The binder covers a patch of HypA, a hydrogenase maturation factor from Clostridia, where an exposed strand rich in acidic residues runs beside a helix. It is a 67-residue minibinder that pairs its first strand with the target's strand and rests its own helix against the target's helix. Nothing here has been made or tested, so all structures and binding effects are predictions.

Target: MHELALAQQLLQVVEQTARANRLKNVVEIKIVVGEMMAVVPEALEFSFQVISQNTVAQGAKLVIEEQQALNACPQCQETYPWLEYGYRCPSCSHLGGKIIQGRDFYIDYIEGDEASSDKS

Starting binder: YRVRVRMRQSPDRWVEVEVTPRGAPDPKPVTVRIPFPRAEGGGSFAAMLALARRARREARRRVRARQ

Modelled complex:
Amino acid sequence: MHELALAQQLLQVVEQTARANRLKNVVEIKIVVGEMMAVVPEALEFSFQVISQNTVAQGAKLVIEEQQALNACPQCQETYPWLEYGYRCPSCSHLGGKIIQGRDFYIDYIEGDEASSDKS
Amino acid sequence: YRVRVRMRQSPDRWVEVEVTPRGAPDPKPVTVRIPFPRAEGGGSFAAMLALARRARREARRRVRARQ
Repeated sequence: MHELALAQQLLQVVEQTARANRLKNVVEIKIVVGEMMAVVPEALEFSFQVISQNTVAQGAKLVIEEQQALNACPQCQETYPWLEYGYRCPSCSHLGGKIIQGRDFYIDYIEGDEASSDKS
Repeated sequence: YRVRVRMRQSPDRWVEVEVTPRGAPDPKPVTVRIPFPRAEGGGSFAAMLALARRARREARRRVRARQ
């Protein structure tokens, strides 16, 4: 399942980041998901909730920001929505724009509580 | 402390850590941001985590010095 694989990758990064920063738990994770990734947010949230049980991320709120996919026209420099216009610039009809956002998925932030300082 | 770790890849690459004292009626957070060089091969994620740890330690130190 596509969302399950993404959730597993997300959990790996979250655990590594929490470990590096000595977090005892993670309370919130914000991710940005590009429109072109075709992710169902509810399925990703459910998959993450399931696989994060018994980890530092158990119960963390997953905040998903969907990022609009945008093309940039190399001829007139206009940016336009990929979903609506594809690769044809609506202003000058130039074909073959460049995707400038909305193709990837990444973590914006991870928030949690620091483990009790046991080092004076 | 409540800790938020934020990482950016574009247009500038940086790691930012915000530390907020817990239990204070009006907690004042401290934020430390460390820019880092262009991605190095295979090791750039590990370098990013090391910078986040350093930023957290500095932010925590500043919170304690304020008290």

Does changing the binder's Arg6 to Phe and Arg8 to Leu improve predicted binding? No, it makes it worse. On the first strand, Phe6 still lies against the target's Tyr109 but cannot keep arginine's salt bridge to Asp108, a likely source of the loss. Position 8 has no steady contact before or after.

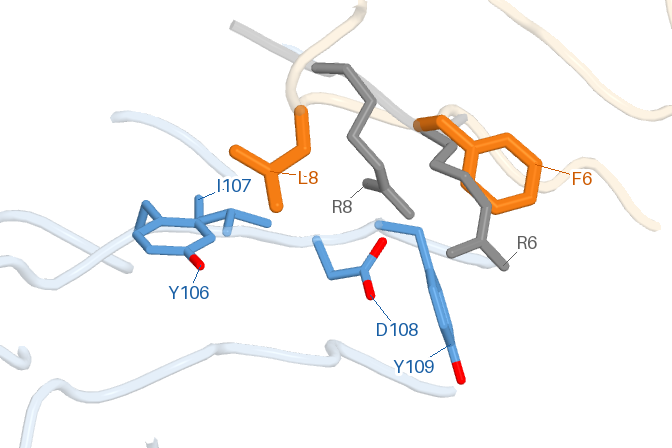
Arg6 to Phe and Arg8 to Leu near the target's Asp108 and Tyr109, with old side chains gray, new ones orange and target residues blue. Dashes in these pictures mark polar contacts in a single prediction; the text counts only contacts that most of the models share.

What do Met7 to Gln and Phe45 to Leu do together? Predicted binding weakens. Gln7 keeps the backbone hydrogen bond to the target's Asp108. On the binder's helix, Phe45 sat against the target's Val13 and Gln16, while the smaller leucine only grazes Gln16. Either substitution could be responsible.

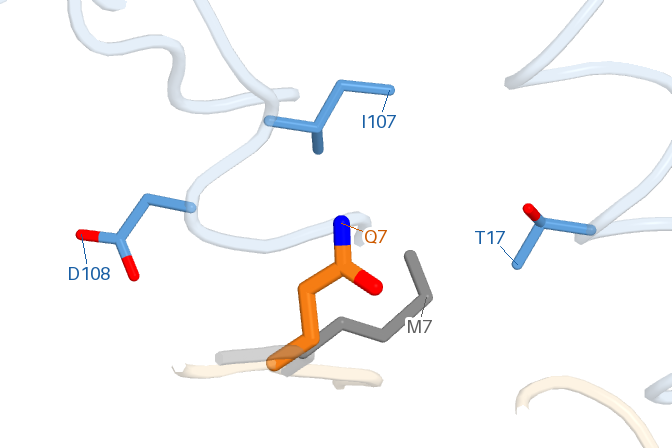
Met7 to Gln near the target's Thr17, Ile107 and Asp108.

Would Ala52 to Ser strengthen the modelled grip? Yes, it does. This helix alanine hardly reached the target's Asn21. Serine adds a hydroxyl with little extra bulk and hydrogen-bonds to it, which probably explains the gain. This becomes the best design so far.

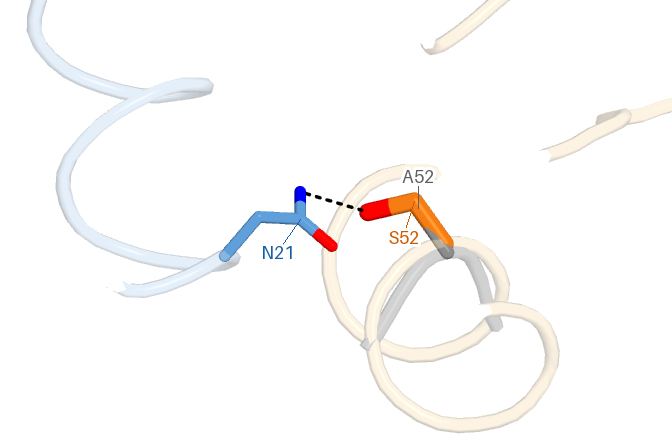
Ala52 to Ser beside the target's Asn21.

Can I make Val5 to His, Arg6 to Ile and Arg8 to Lys without losing binding? No, predicted binding drops sharply, and no reliable placement of the binder emerges. Val5 had touched the target's Thr17 and paired with the backbone of Ile110, while both arginines had salt bridges to Asp108. Disturbing so much of the strand may undo the pairing, but there are no dependable new contacts to inspect.

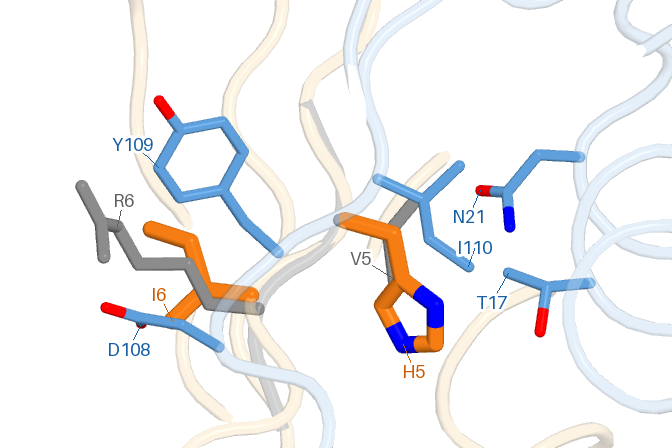
Val5 to His and Arg6 to Ile near the target's Thr17, Asp108, Tyr109 and Ile110.

Does Phe36 to Leu help the binder stick? No, predicted binding stays roughly where it was. Neither side chain at this loop position makes lasting contact with the target, and the substitution is not kept.

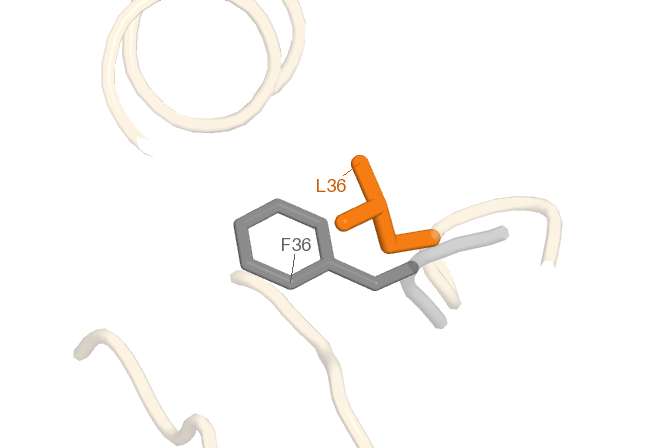
Phe36 to Leu, with no target residue close enough to draw.

What follows from Tyr1 to Asn together with Arg4 to Val? Predicted binding becomes stronger. At the binder's tip, Asn1 keeps tyrosine's contacts with the target's Glu114 and adds a hydrogen bond to it. Val4 still lies against the target's Tyr109 and Glu111 but gives up the salt bridge to Glu111. The new hydrogen bond may outweigh that loss, though neither substitution is tried alone. Both carry forward.

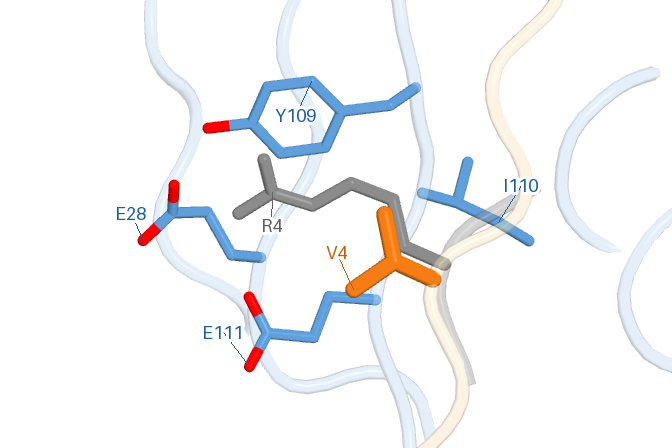
Arg4 to Val near the target's Tyr109 and Glu111.

Would Val4 to Arg with Arg56 to Lys tighten the grip? Yes, the prediction improves. Arg4 restores the salt bridge to the target's Glu111. On the helix, Lys56 keeps the bonds to the target's Asn21 backbone and Glu114, but no longer brings positive charge close to the target's Arg22. Added attraction and reduced repulsion could both contribute, and this is now the best design so far.

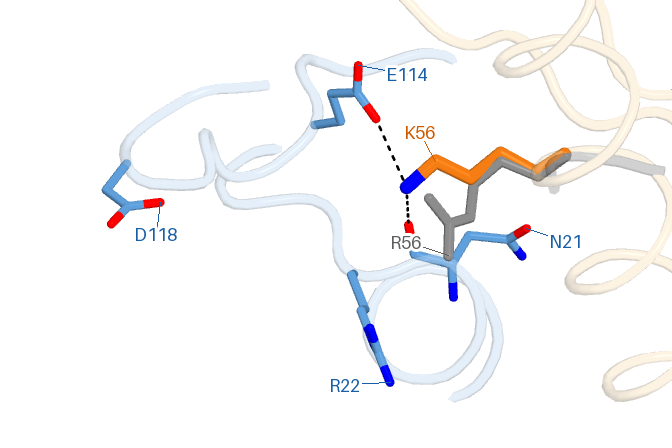
Arg56 to Lys among the target's Asn21, Arg22, Glu114 and Asp118.

Can I introduce Arg2 to Gln and Leu49 to Phe at no cost? No, binding is expected to drop. Arg2 lay against the target's Val27 and formed salt bridges to Glu111 and Asp113, all of which neutral glutamine loses. Phe49 touches the target's Val13 and Thr17, where leucine covered Gln16, Thr17 and Ala20. The binder also shifts, and Asn1 lets go of the target's Glu114.

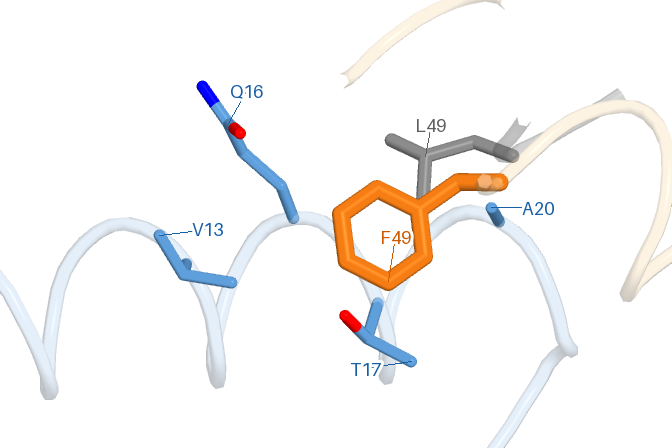
Leu49 to Phe beside the target's Val13, Gln16, Thr17 and Ala20.

Do Arg2 to Tyr and Arg6 to Tyr make the binder stick better? No, predicted binding is far worse. The rings rest against the target's Asp113 and Tyr109 respectively, but neither arginine's salt bridges survive. Aromatic contact seems a poor replacement for positive charge along this acidic strand.

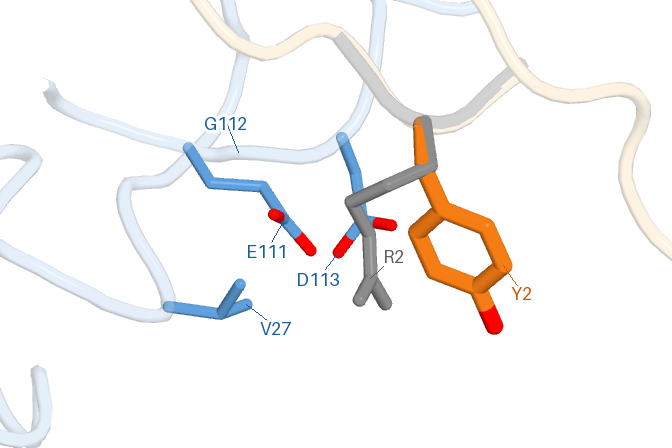
Arg2 to Tyr near the target's Val27, Glu111, Gly112 and Asp113.

What is the consequence of Lys28 to Arg, Phe36 to Leu and Phe45 to Leu? Predicted binding strengthens. Loop positions 28 and 36 make no steady target contact, before or after. Leu45 keeps the target's Val13 but loses Gln16, and the binder's Arg53 now meets the target's Ala20. These small changes do not clearly explain the gain, especially as Leu45 was earlier part of a weaker design. All three substitutions carry forward.

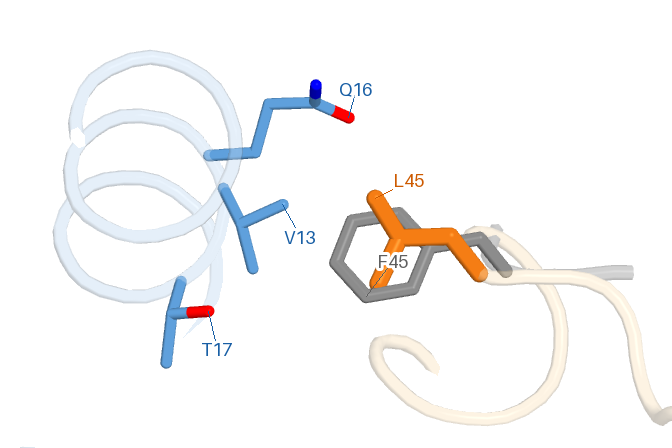
Phe45 to Leu near the target's Val13, Gln16 and Thr17.

Would Arg2 to Trp and Arg53 to Leu strengthen the hold? No, they weaken it in the model. Trp2 loses the salt bridges to the target's Glu111 and Asp113 and only brushes Ser116, while Leu53 has just a glancing contact with the target's Ala20 and Asn21. The binder shifts again, suggesting that bulk cannot replace the charge at position 2.

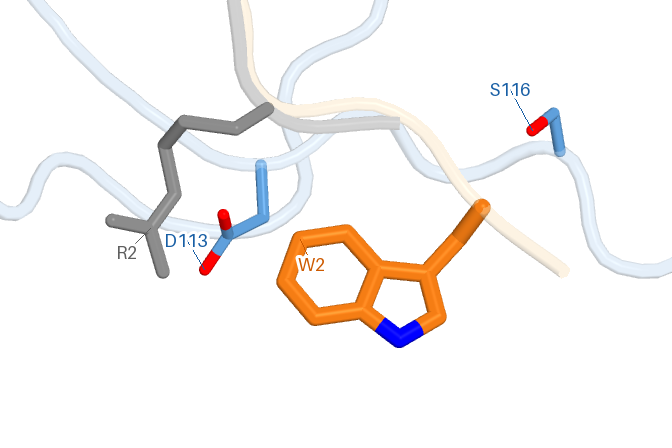
Arg2 to Trp near the target's Asp113 and Ser116, with the old binder laid onto the new pose.

Can I combine Met7 to Ile, Val30 to Leu and Ser52 to Leu and keep binding? No, the predicted loss is large. Position 7 touches the target only lightly with either residue, and position 30, on the third strand, has no steady contact. Leu52 cannot make serine's hydrogen bond to the target's Asn21. Its bulk may also disturb the fit, since the binder's Leu45 loses the target's Val13, but the blame cannot be divided.

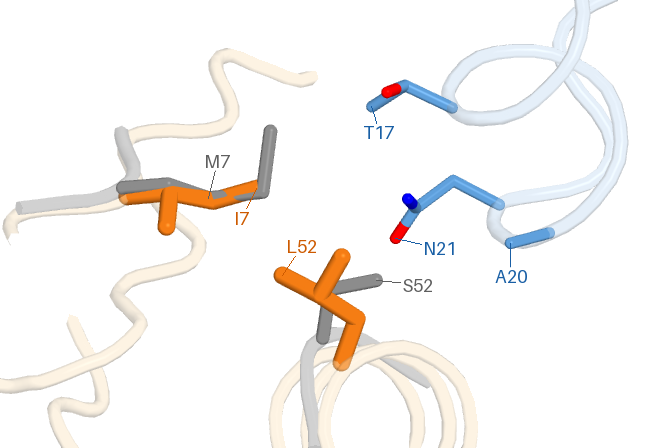
Met7 to Ile and Ser52 to Leu near the target's Thr17, Ala20 and Asn21.

Does Arg2 to Asn on its own improve binding? No, the prediction gets worse. The short, neutral asparagine finds no stable partner. The binder's strand appears to slide along the target: Val3 takes over from Asn1 at the target's Glu114, and Arg4 takes Arg2's place at Val27 and Asp113. This isolated substitution suggests that Arg2 helps hold the strands in register.

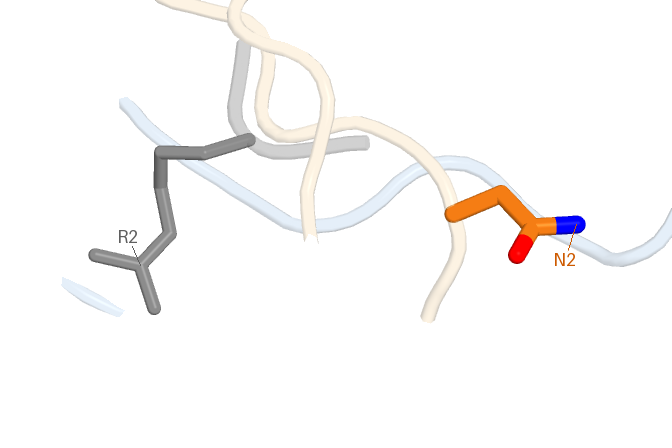
Arg2 to Asn, with the old binder laid onto the new pose and no target residue close enough to draw.

What effect does Val3 to Tyr have? Modelled binding becomes weaker. Val3 nestled against the target's Leu23 and shared a backbone hydrogen bond with Gly112. Tyr3 loses both and pairs with Glu114 as the binder shifts. The ring is probably too large for the space valine filled.

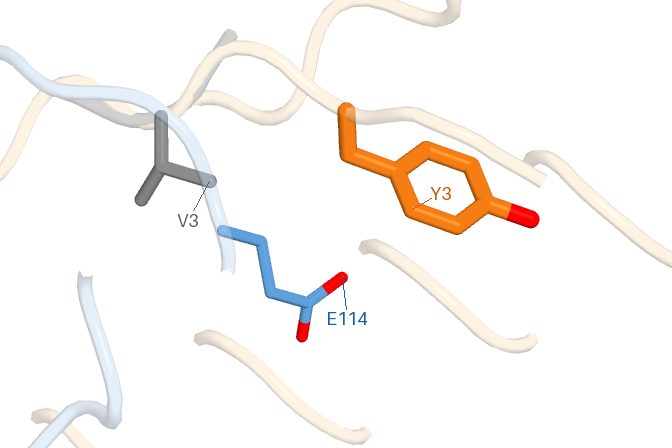
Val3 to Tyr beside the target's Glu114, with the old binder laid onto the new pose.

Would Arg60 to Glu give a firmer grip? No, predicted binding is about the same, and arginine stays. The substitution removes the helix's salt bridges from this position to the target's Glu114 and Asp118 and puts negative charge near Glu114. The contacts do not explain such tolerance, though salt bridges at an exposed edge often contribute little.

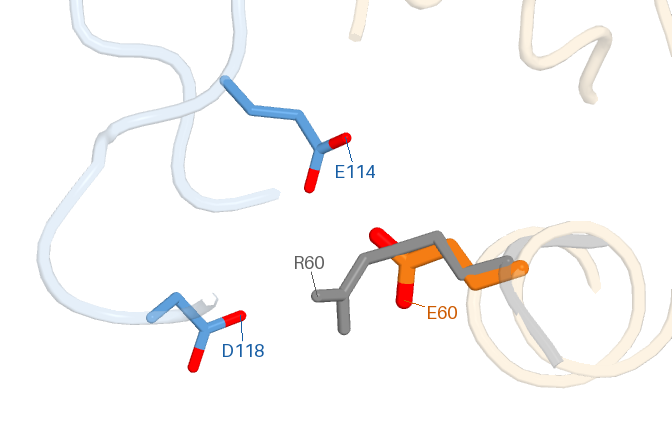
Arg60 to Glu near the target's Glu114 and Asp118.

Can I make Arg8 to Tyr and Arg60 to Lys without giving up binding? No, it is predicted to fall. Lys60 keeps the salt bridges to the target's Glu114 and Asp118, whereas Tyr8 loses arginine's salt bridge and hydrogen bond to Asp108. Since position 60 tolerates even a charge reversal, position 8 is the likelier cause.

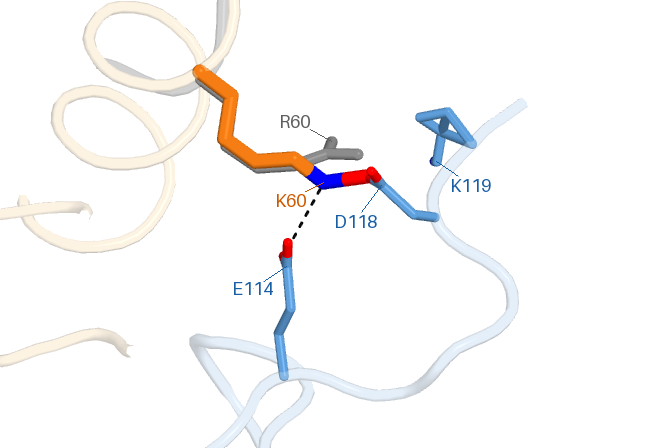
Arg60 to Lys near the target's Glu114, Asp118 and Lys119.

Does Asn1 to Gln make the binder stick better? No, predicted binding barely moves, and asparagine stays. The longer glutamine keeps only the backbone hydrogen bond to the target's Glu114. Asparagine's extra bond therefore seems dispensable, which casts doubt on it as the reason for the earlier gain.

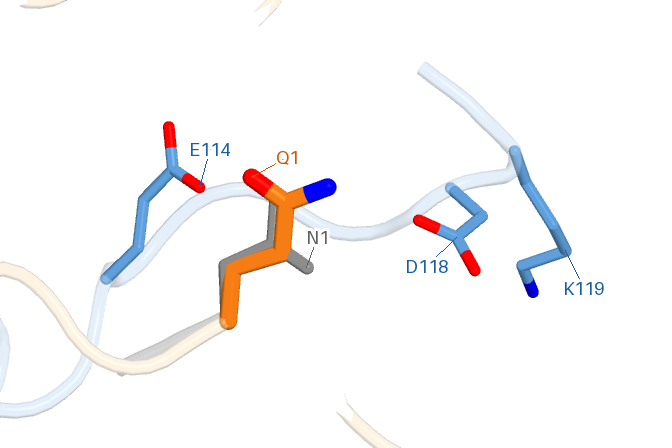
Asn1 to Gln near the target's Glu114, Asp118 and Lys119.

The best design overall carries Tyr1 to Asn, Lys28 to Arg, Phe36 to Leu, Phe45 to Leu, Ala52 to Ser and Arg56 to Lys. It is predicted to bind far better than the starting binder, with a confidently modelled interface.

Final binder: NRVRVRMRQSPDRWVEVEVTPRGAPDPRPVTVRIPLPRAEGGGSLAAMLALSRRAKREARRRVRARQ

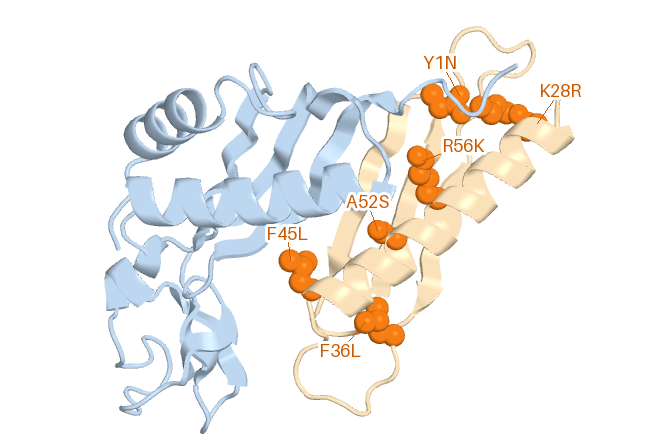
The final complex, with the target pale blue, the binder pale orange and side chains that differ from the start as orange spheres.

Against HypA, the predictions favor a binder strand that pairs backbone to backbone with the target and offers arginines to its acidic residues. The clearest case is Arg2, facing the target's Glu111 and Asp113. Evidence from combined substitutions also supports Arg6 and Arg8 at the target's Asp108 and, less firmly, Arg4 at Glu111. Between them, compact valines at binder positions 3 and 5 fit against the target's Leu23 and Thr17.

On the binder's helix, the predictions favor a small hydrogen-bonding side chain at position 52, with serine meeting the target's Asn21. The best design also has leucines at 45 and 49 against the target's helix and Lys56 between the target's Asn21 and Glu114, though none is tested alone. Position 60 and the binder's tip allow some freedom. The things to avoid are neutral replacements for Arg2, Arg6 and Arg8, an aromatic ring at position 3 and, probably, a bulky hydrophobic residue at position 52.